# Side-chain recognition between a minibinder and MoaD

The target is the molybdopterin synthase subunit MoaD from Pseudomonadota: MSIRVVVPGQLFSYTDGQSRLVAEGATLGEVLEDLDRRHPGLRFRVIDEHGEIRPHVRFFINHQPALALSRALADGDELLVVGALSGG

The starting design is a helical minibinder of 63 residues: MPGLTPEERKLFRLVINVMRQLRDSPGFDTSAQVADGAKEFVKGVTKDPDLRRKAFRLIDELA

This is the structural model for those sequences.
Amino acid sequence: MSIRVVVPGQLFSYTDGQSRLVAEGATLGEVLEDLDRRHPGLRFRVIDEHGEIRPHVRFFINHQPALALSRALADGDELLVVGALSGG
Amino acid sequence: MPGLTPEERKLFRLVINVMRQLRDSPGFDTSAQVADGAKEFVKGVTKDPDLRRKAFRLIDELA
């Protein structure tokens, strides 16, 4: 499934300055893994080494909160990543 | 006015930045949608009821 993704400016160093990206996956977790393949290092900025969403990061799918990596996505869905990311 | 703690100032700056991110995003077209999204962010950042109350008040004013 092709998913449009919007990321905050703190992640632009991983995306060549792009705020709007494309990724493939059937769940939030799969999309984030595909984003990391396309943009190495990006997943770790939003998911920690234990596989949990970082406290200052939130995901919205079609403007609804997505609270788990198992959250299903449908074709044409949009993923918004928001957060206050600093150092690390 | 009661002194704003460094913690409160930091949270308020995060909220302002997140609201800007939401306003620039597809599907967050109304003030209510932006406010709801920002409140979800605050719930993820802190469980302190006083900080939540102050941040929610700011969100409602800025939305």

The site spans MoaD strands and their adjoining loops. Target Phe60, Leu80, Val82 and Ala84 offer nonpolar surface, while target His56, Arg58 and His63 can both pack and form hydrogen bonds. The binder meets them with its first two helices and the connecting loop.

All structures and binding effects described here are computed, and none has been measured. Each mutant is compared with the incumbent, the best design up to that point.

## 1. F41W

Binder Phe41, in helix 2, rests against target His56 and Arg58. With tryptophan there, predicted binding is essentially unchanged, and the incumbent stays. The larger ring keeps the same partners, so its extra surface seems to add little.

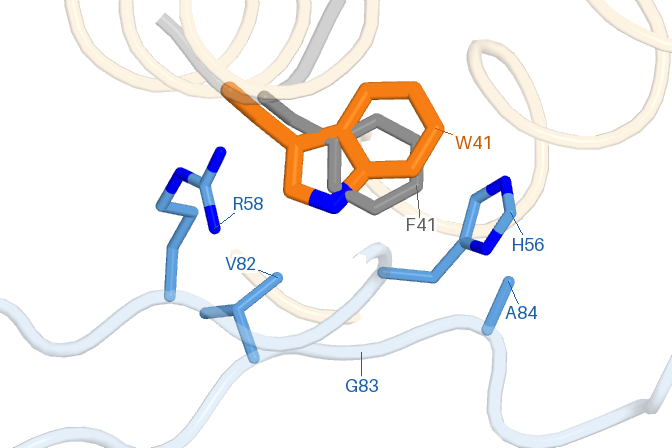
F41W beside target His56 and Arg58, with the old side chain gray, the new one orange and target residues blue. Only one of the repeated predictions is pictured each time, with dashes for its possible hydrogen bonds; the text goes by what most predictions agree on, which may be fewer bonds.

## 2. L14E

Binder Leu14, in helix 1, contacts target Ala84. The glutamate mutant is predicted to bind more tightly and becomes the incumbent.

Glu14 keeps that contact. Elsewhere, binder Val18 reaches target Gly83, binder Phe41 reaches target Ala84, and the hydrogen bond with target Arg58 passes from the backbone of binder Gly44 to that of Glu40. The gain may reflect this resettling, since the contact at position 14 does not explain it.

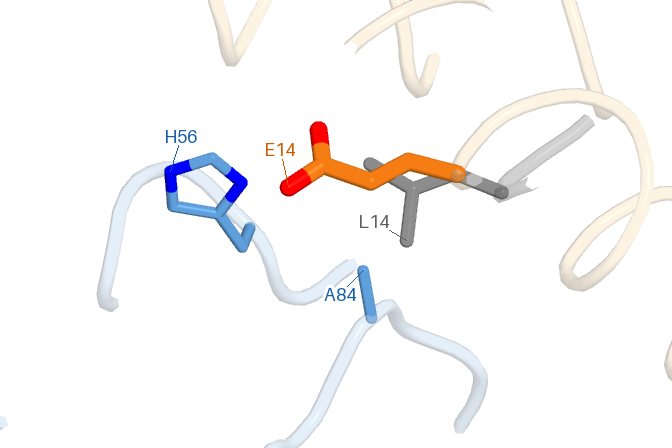
L14E with target His56 and Ala84.

## 3. Q33F

Binder Gln33, in helix 2, has no persistent target contact. With phenylalanine, the design is predicted to bind far more tightly, and the mutation is kept.

The ring lies against target Phe60, His63 and Leu80, while binder Phe28 gives up its packing against target Phe60. An aromatic side chain probably buries this largely nonpolar patch as a polar amide could not.

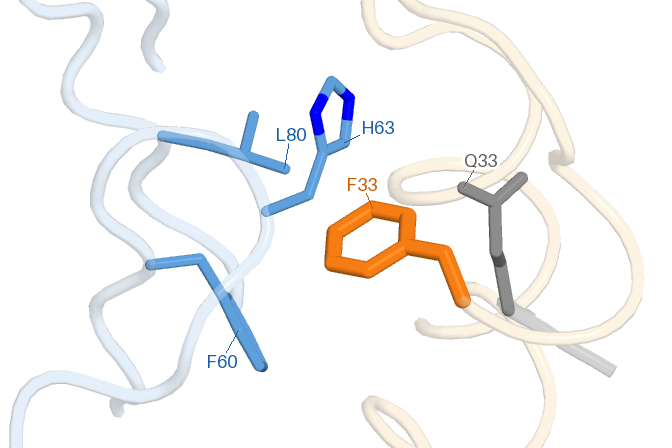
Q33F with target Phe60, His63 and Leu80.

## 4. F28Y and G37A

In the binder's loop, Phe28 now only grazes target His63, and Gly37 in helix 2 scarcely reaches target Phe60. The double mutant is predicted to bind more tightly and takes over as incumbent.

Tyr28 contacts target Val6, His63, Glu78 and Leu80 and hydrogen-bonds to the glutamate, while Ala37 sits against target Phe60. Binder Glu40 also gains that ring, and the backbone of binder Pro26 bonds to target Arg20. Binder Val18 shifts onto target Val82 as binder Gln21 and Leu22 ease away. Both the added hydroxyl and the added methyl plausibly help, but their shares cannot be separated.

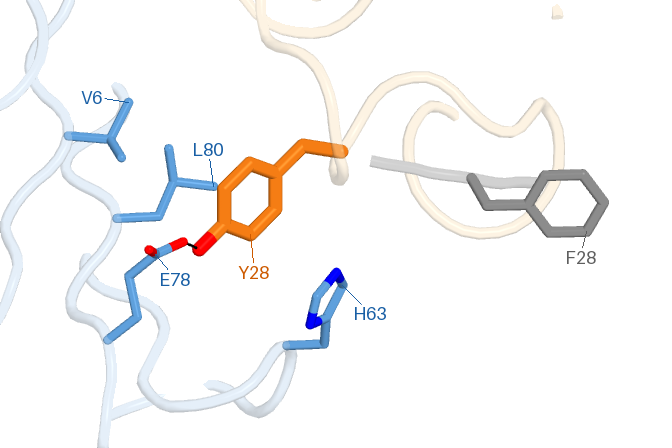
F28Y with target Val6, His63, Glu78 and Leu80, the old binder superimposed on the new pose.

## 5. K10E

Binder Lys10, in helix 1, brushes target His56. Reversing its charge leaves predicted binding about the same, so lysine stays. Glu10 has no lasting contact, suggesting a peripheral position.

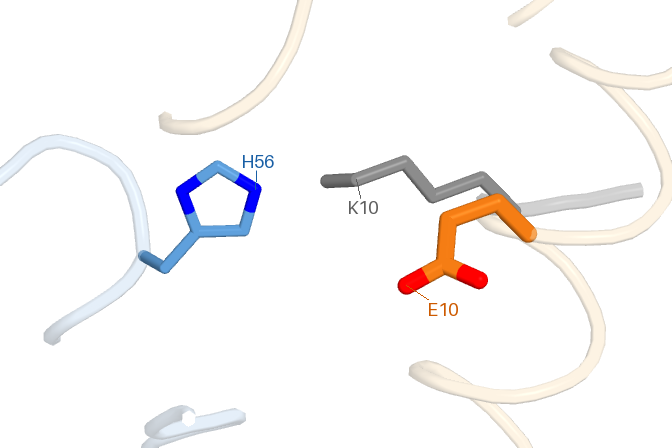
K10E with target His56.

## 6. L22Y and E40K

Binder Leu22, in helix 1, lightly touches target Leu80 and Val82, and binder Glu40, in helix 2, lies along target Phe60 and Pro65. The mutant is predicted to bind far more weakly and is discarded.

No reliable bound arrangement emerges. Tyrosine might crowd the strand surface, or lysine might be repelled by nearby target Arg58, but neither cause is isolated.

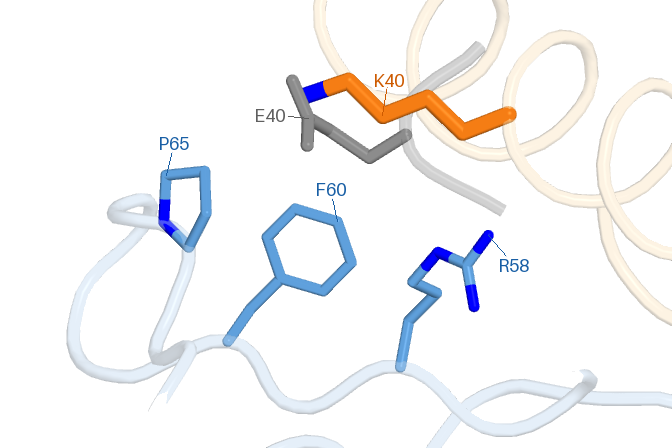
E40K with target Arg58, Phe60 and Pro65.

## 7. K10A and E14F

Binder Lys10 skims target His56, while binder Glu14, in this incumbent, hydrogen-bonds to that histidine and contacts target Ala84. Much weaker binding is predicted for the pair of mutations, and the incumbent stands.

The mutant cannot be placed on MoaD with confidence. Because position 10 has already tolerated glutamate, suspicion leans toward the bulky ring at 14, though it is not tested alone.

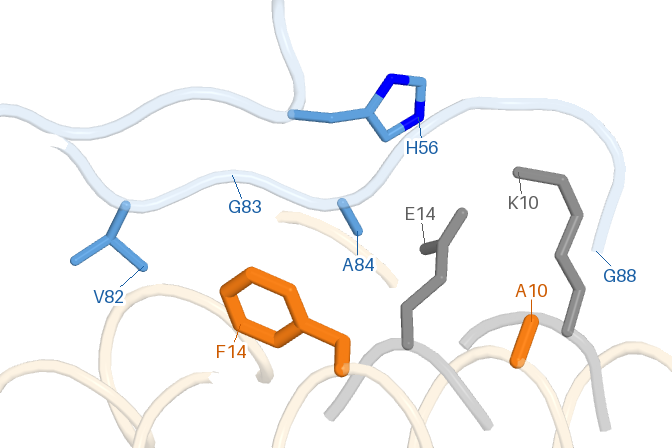
E14F and K10A with target His56, Val82, Gly83 and Ala84.

## 8. R53E

Binder Arg53, in helix 3, makes no sustained contact with MoaD. The mutant is predicted to bind about as tightly and is not adopted. Glu53 also lies away from the target, which probably explains the indifference to charge.

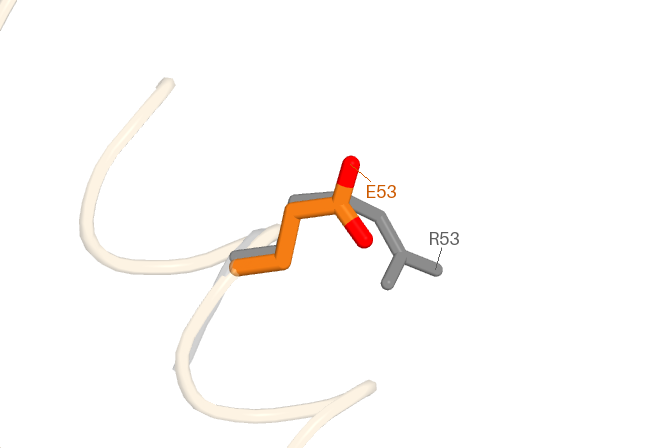
R53E, with no target residue near enough to draw.

## 9. Q21N and E40S

Binder Gln21, in helix 1, contacts target Pro8 and hydrogen-bonds to the backbone of target Val81. Binder Glu40 rests on target Phe60 and Pro65. With both shortened, the design is predicted to bind far more weakly, and neither mutation is kept.

Asn21 only grazes target Pro8 and Gln10, while Ser40 bonds through its backbone to target Arg58 but lacks the former packing. Lost reach at either position could account for the result.

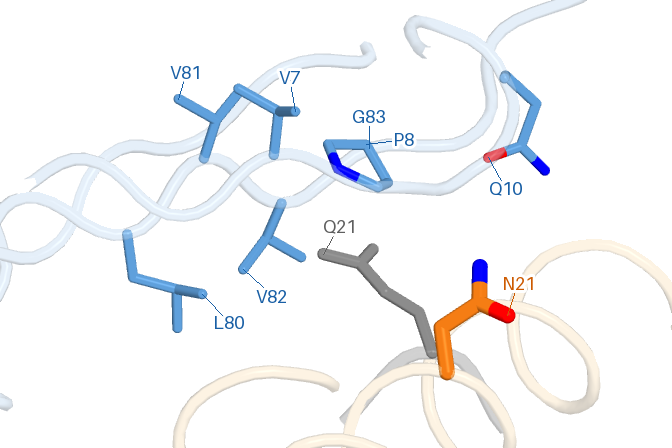
Q21N with target Pro8, Gln10 and Val81.

## 10. S31P

Binder Ser31, early in helix 2, has no regular partner on the target. Proline makes no appreciable difference to predicted binding, and serine remains. Pro31 also finds no partner, and its ring is probably tolerated because a helix's first turn needs no backbone amide donor.

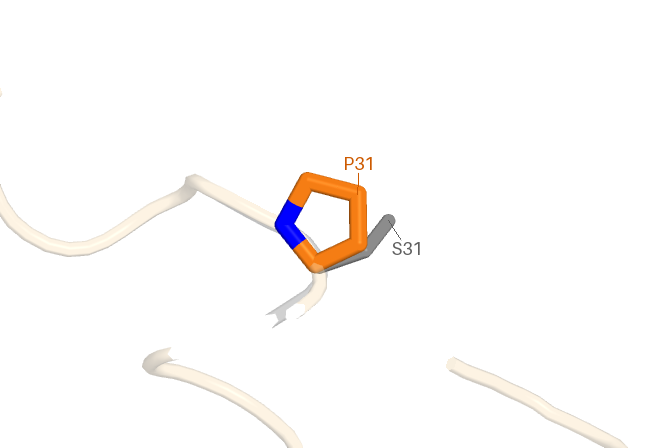
S31P, with no target residue within drawing distance.

## 11. G44Y

Binder Gly44, in helix 2, just reaches target Pro55 and Arg58. The tyrosine mutant is predicted to bind much more weakly and is set aside. Its position on the target is uncertain, but a likely explanation is that the helix passes too close to MoaD here to admit a large ring.

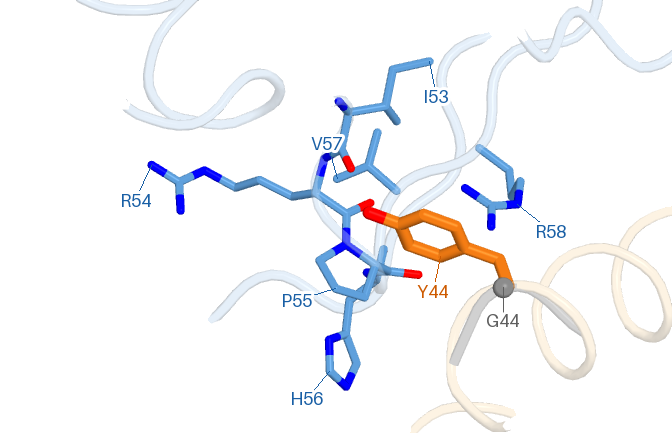
G44Y superimposed on the earlier design's pose, with target Pro55, His56 and Arg58.

## 12. Q21I and L22F

Binder Gln21 engages target Pro8 and the Val81 backbone, and binder Leu22 brushes target Leu80 and Val82. Predicted binding weakens sharply with these mutations, so the incumbent is retained.

No dependable complex is obtained. Isoleucine cannot make glutamine's side-chain hydrogen bond, and phenylalanine may be too bulky. Each idea fits an earlier double mutant, but neither position has been varied alone.

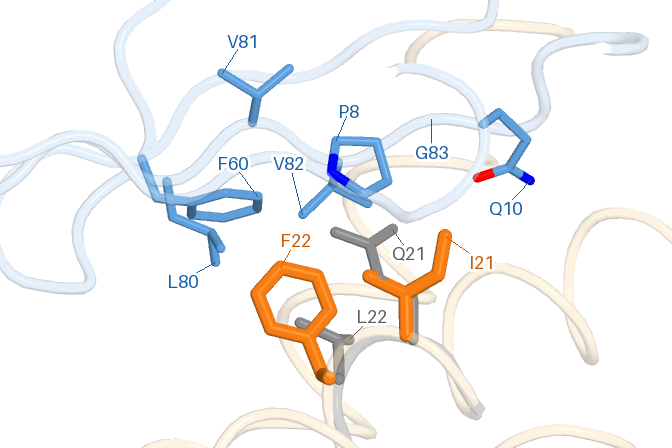
Q21I and L22F superimposed on the earlier design's pose, with target Pro8, Leu80, Val81 and Val82.

## 13. S25T and D36L

Binder Ser25, in the loop, lightly touches target Arg20, while binder Asp36, in helix 2, has no stable contact. This mutant is predicted to bind more tightly, and both mutations are carried forward.

Thr25 grazes target Val6 and Arg20, and Leu36 grazes target His63. Such faint contacts do not explain the gain or show which mutation supplies it.

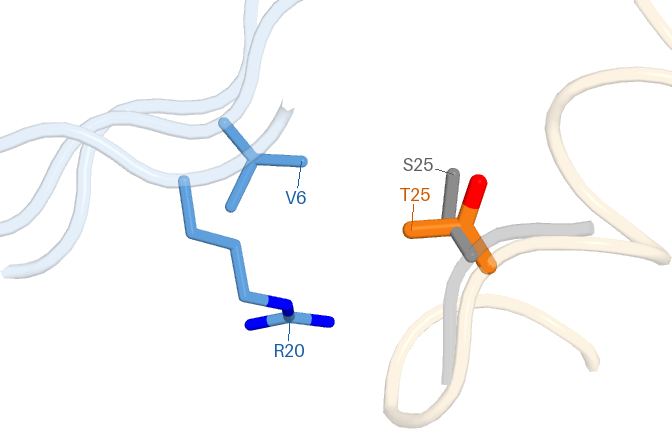
S25T with target Val6 and Arg20.

## 14. F33Q and F41A

Binder Phe33 covers target Phe60, His63 and Leu80, and binder Phe41 covers target His56, Gly83 and Ala84. Without these rings the design is predicted to bind far more weakly, so both stay.

The mutant has no trustworthy placement. Lost nonpolar burial is the likely cause: mutant 3 supports this for position 33, although the cost of Ala41 itself is unknown.

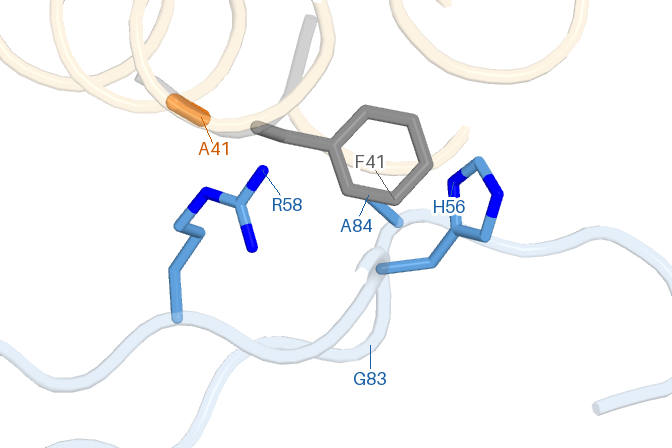
F41A with target His56, Arg58, Gly83 and Ala84.

## 15. Y28K

Binder Tyr28 nestles against target His63, Glu78 and Leu80, hydrogen-bonding to the glutamate. The lysine mutant is predicted to bind far more weakly and is dropped.

Lys28 still contacts target His63 and Leu80 and forms a salt bridge with target Glu78. An ion pair on a flexible chain apparently cannot replace a rigid ring with a hydroxyl at its tip.

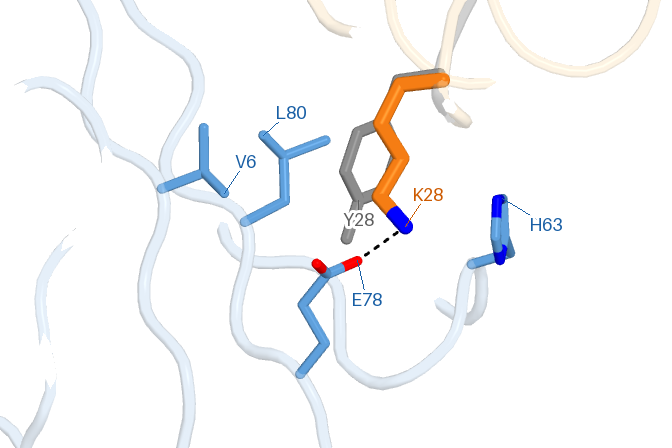
Y28K with target Val6, His63, Glu78 and Leu80.

## 16. Y28S

Serine now replaces the same binder tyrosine beside target His63, Glu78 and Leu80. The prediction is for much weaker binding, and Tyr28 is retained. Ser28 hydrogen-bonds to target His63 but loses the packing and the bond to target Glu78, suggesting that a hydroxyl without the ring is insufficient.

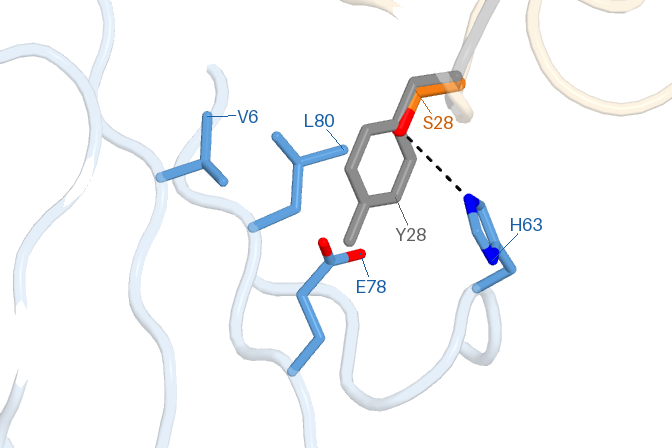
Y28S with target Val6, His63, Glu78 and Leu80.

## 17. E14L and F41I

Binder Glu14 contacts target Ala84, and binder Phe41 meets target His56, Gly83 and Ala84. The mutant roughly matches the incumbent in predicted binding and does not replace it.

Leu14 keeps target Ala84, Ile41 settles on target Val57, Arg58 and Val82, and binder Val18 loses target Val82. Since glutamate was favored over leucine earlier, the new packing may offset a cost at 14, or that preference may have faded in this background.

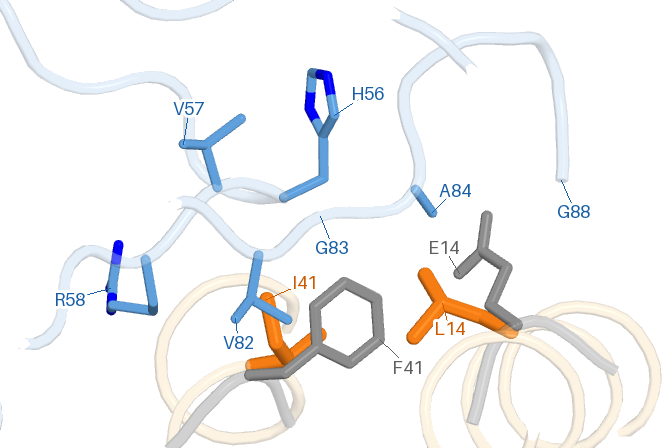
F41I and E14L with target His56, Val57, Arg58, Val82 and Ala84.

## 18. L36Q

Binder Leu36 makes glancing contact with target His63. Predicted binding holds level with glutamine, and leucine stays. Gln36 only skims target Phe60, His63 and Pro65, so this rim position seems not to require a hydrophobic side chain.

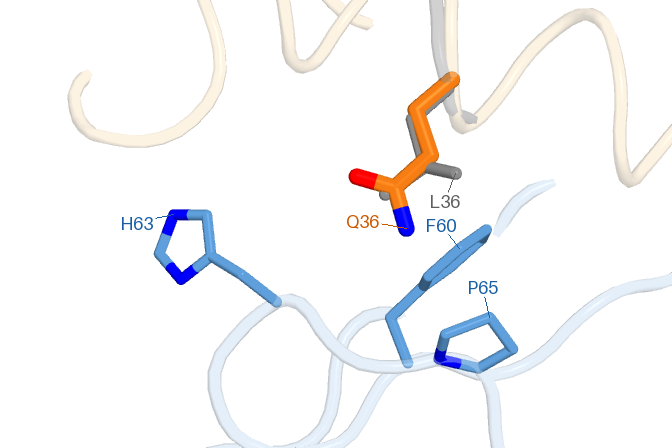
L36Q with target Phe60, His63 and Pro65.

## What MoaD asks of a binder

The best design is mutant 13, which carries L14E, S25T, F28Y, Q33F, D36L and G37A. Its interface is modelled with confidence, and it is predicted to bind far more tightly than the starting design.

Its sequence is: MPGLTPEERKLFREVINVMRQLRDTPGYDTSAFVALAAKEFVKGVTKDPDLRRKAFRLIDELA

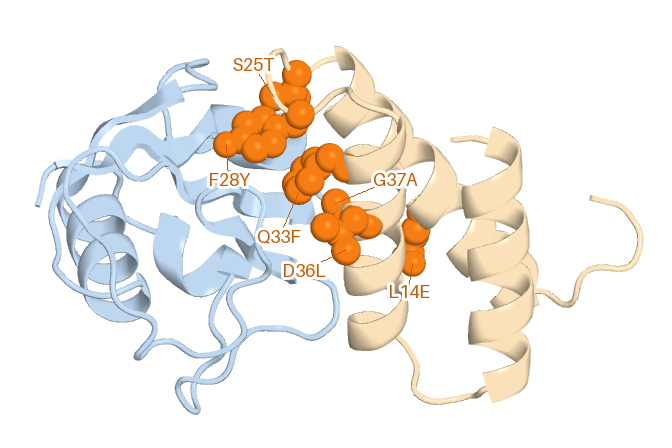
The final complex, with MoaD pale blue, the binder pale orange and side chains that differ from the start as orange spheres.

The predictions most clearly favor a pair of binder aromatics: Phe33 over target Phe60, His63 and Leu80, and Tyr28 beside it, bonding to target Glu78. Binder Ala37 and Glu40 add cover on target Phe60. Position 41 accepts a sizeable hydrophobe, whether phenylalanine, tryptophan or, alongside Leu14, isoleucine. Glutamate at 14 is favored in at least one background, and Thr25 and Leu36 are favored together, though glutamine serves equally at 36. Binder positions 10, 31 and 53 tolerate the single mutations tried.

The predictions argue against lysine or serine at 28 and tyrosine at 44. On the less certain evidence of double mutants, they also favor keeping binder Gln21 and Glu40 and avoiding aromatic rings at 14 and 22.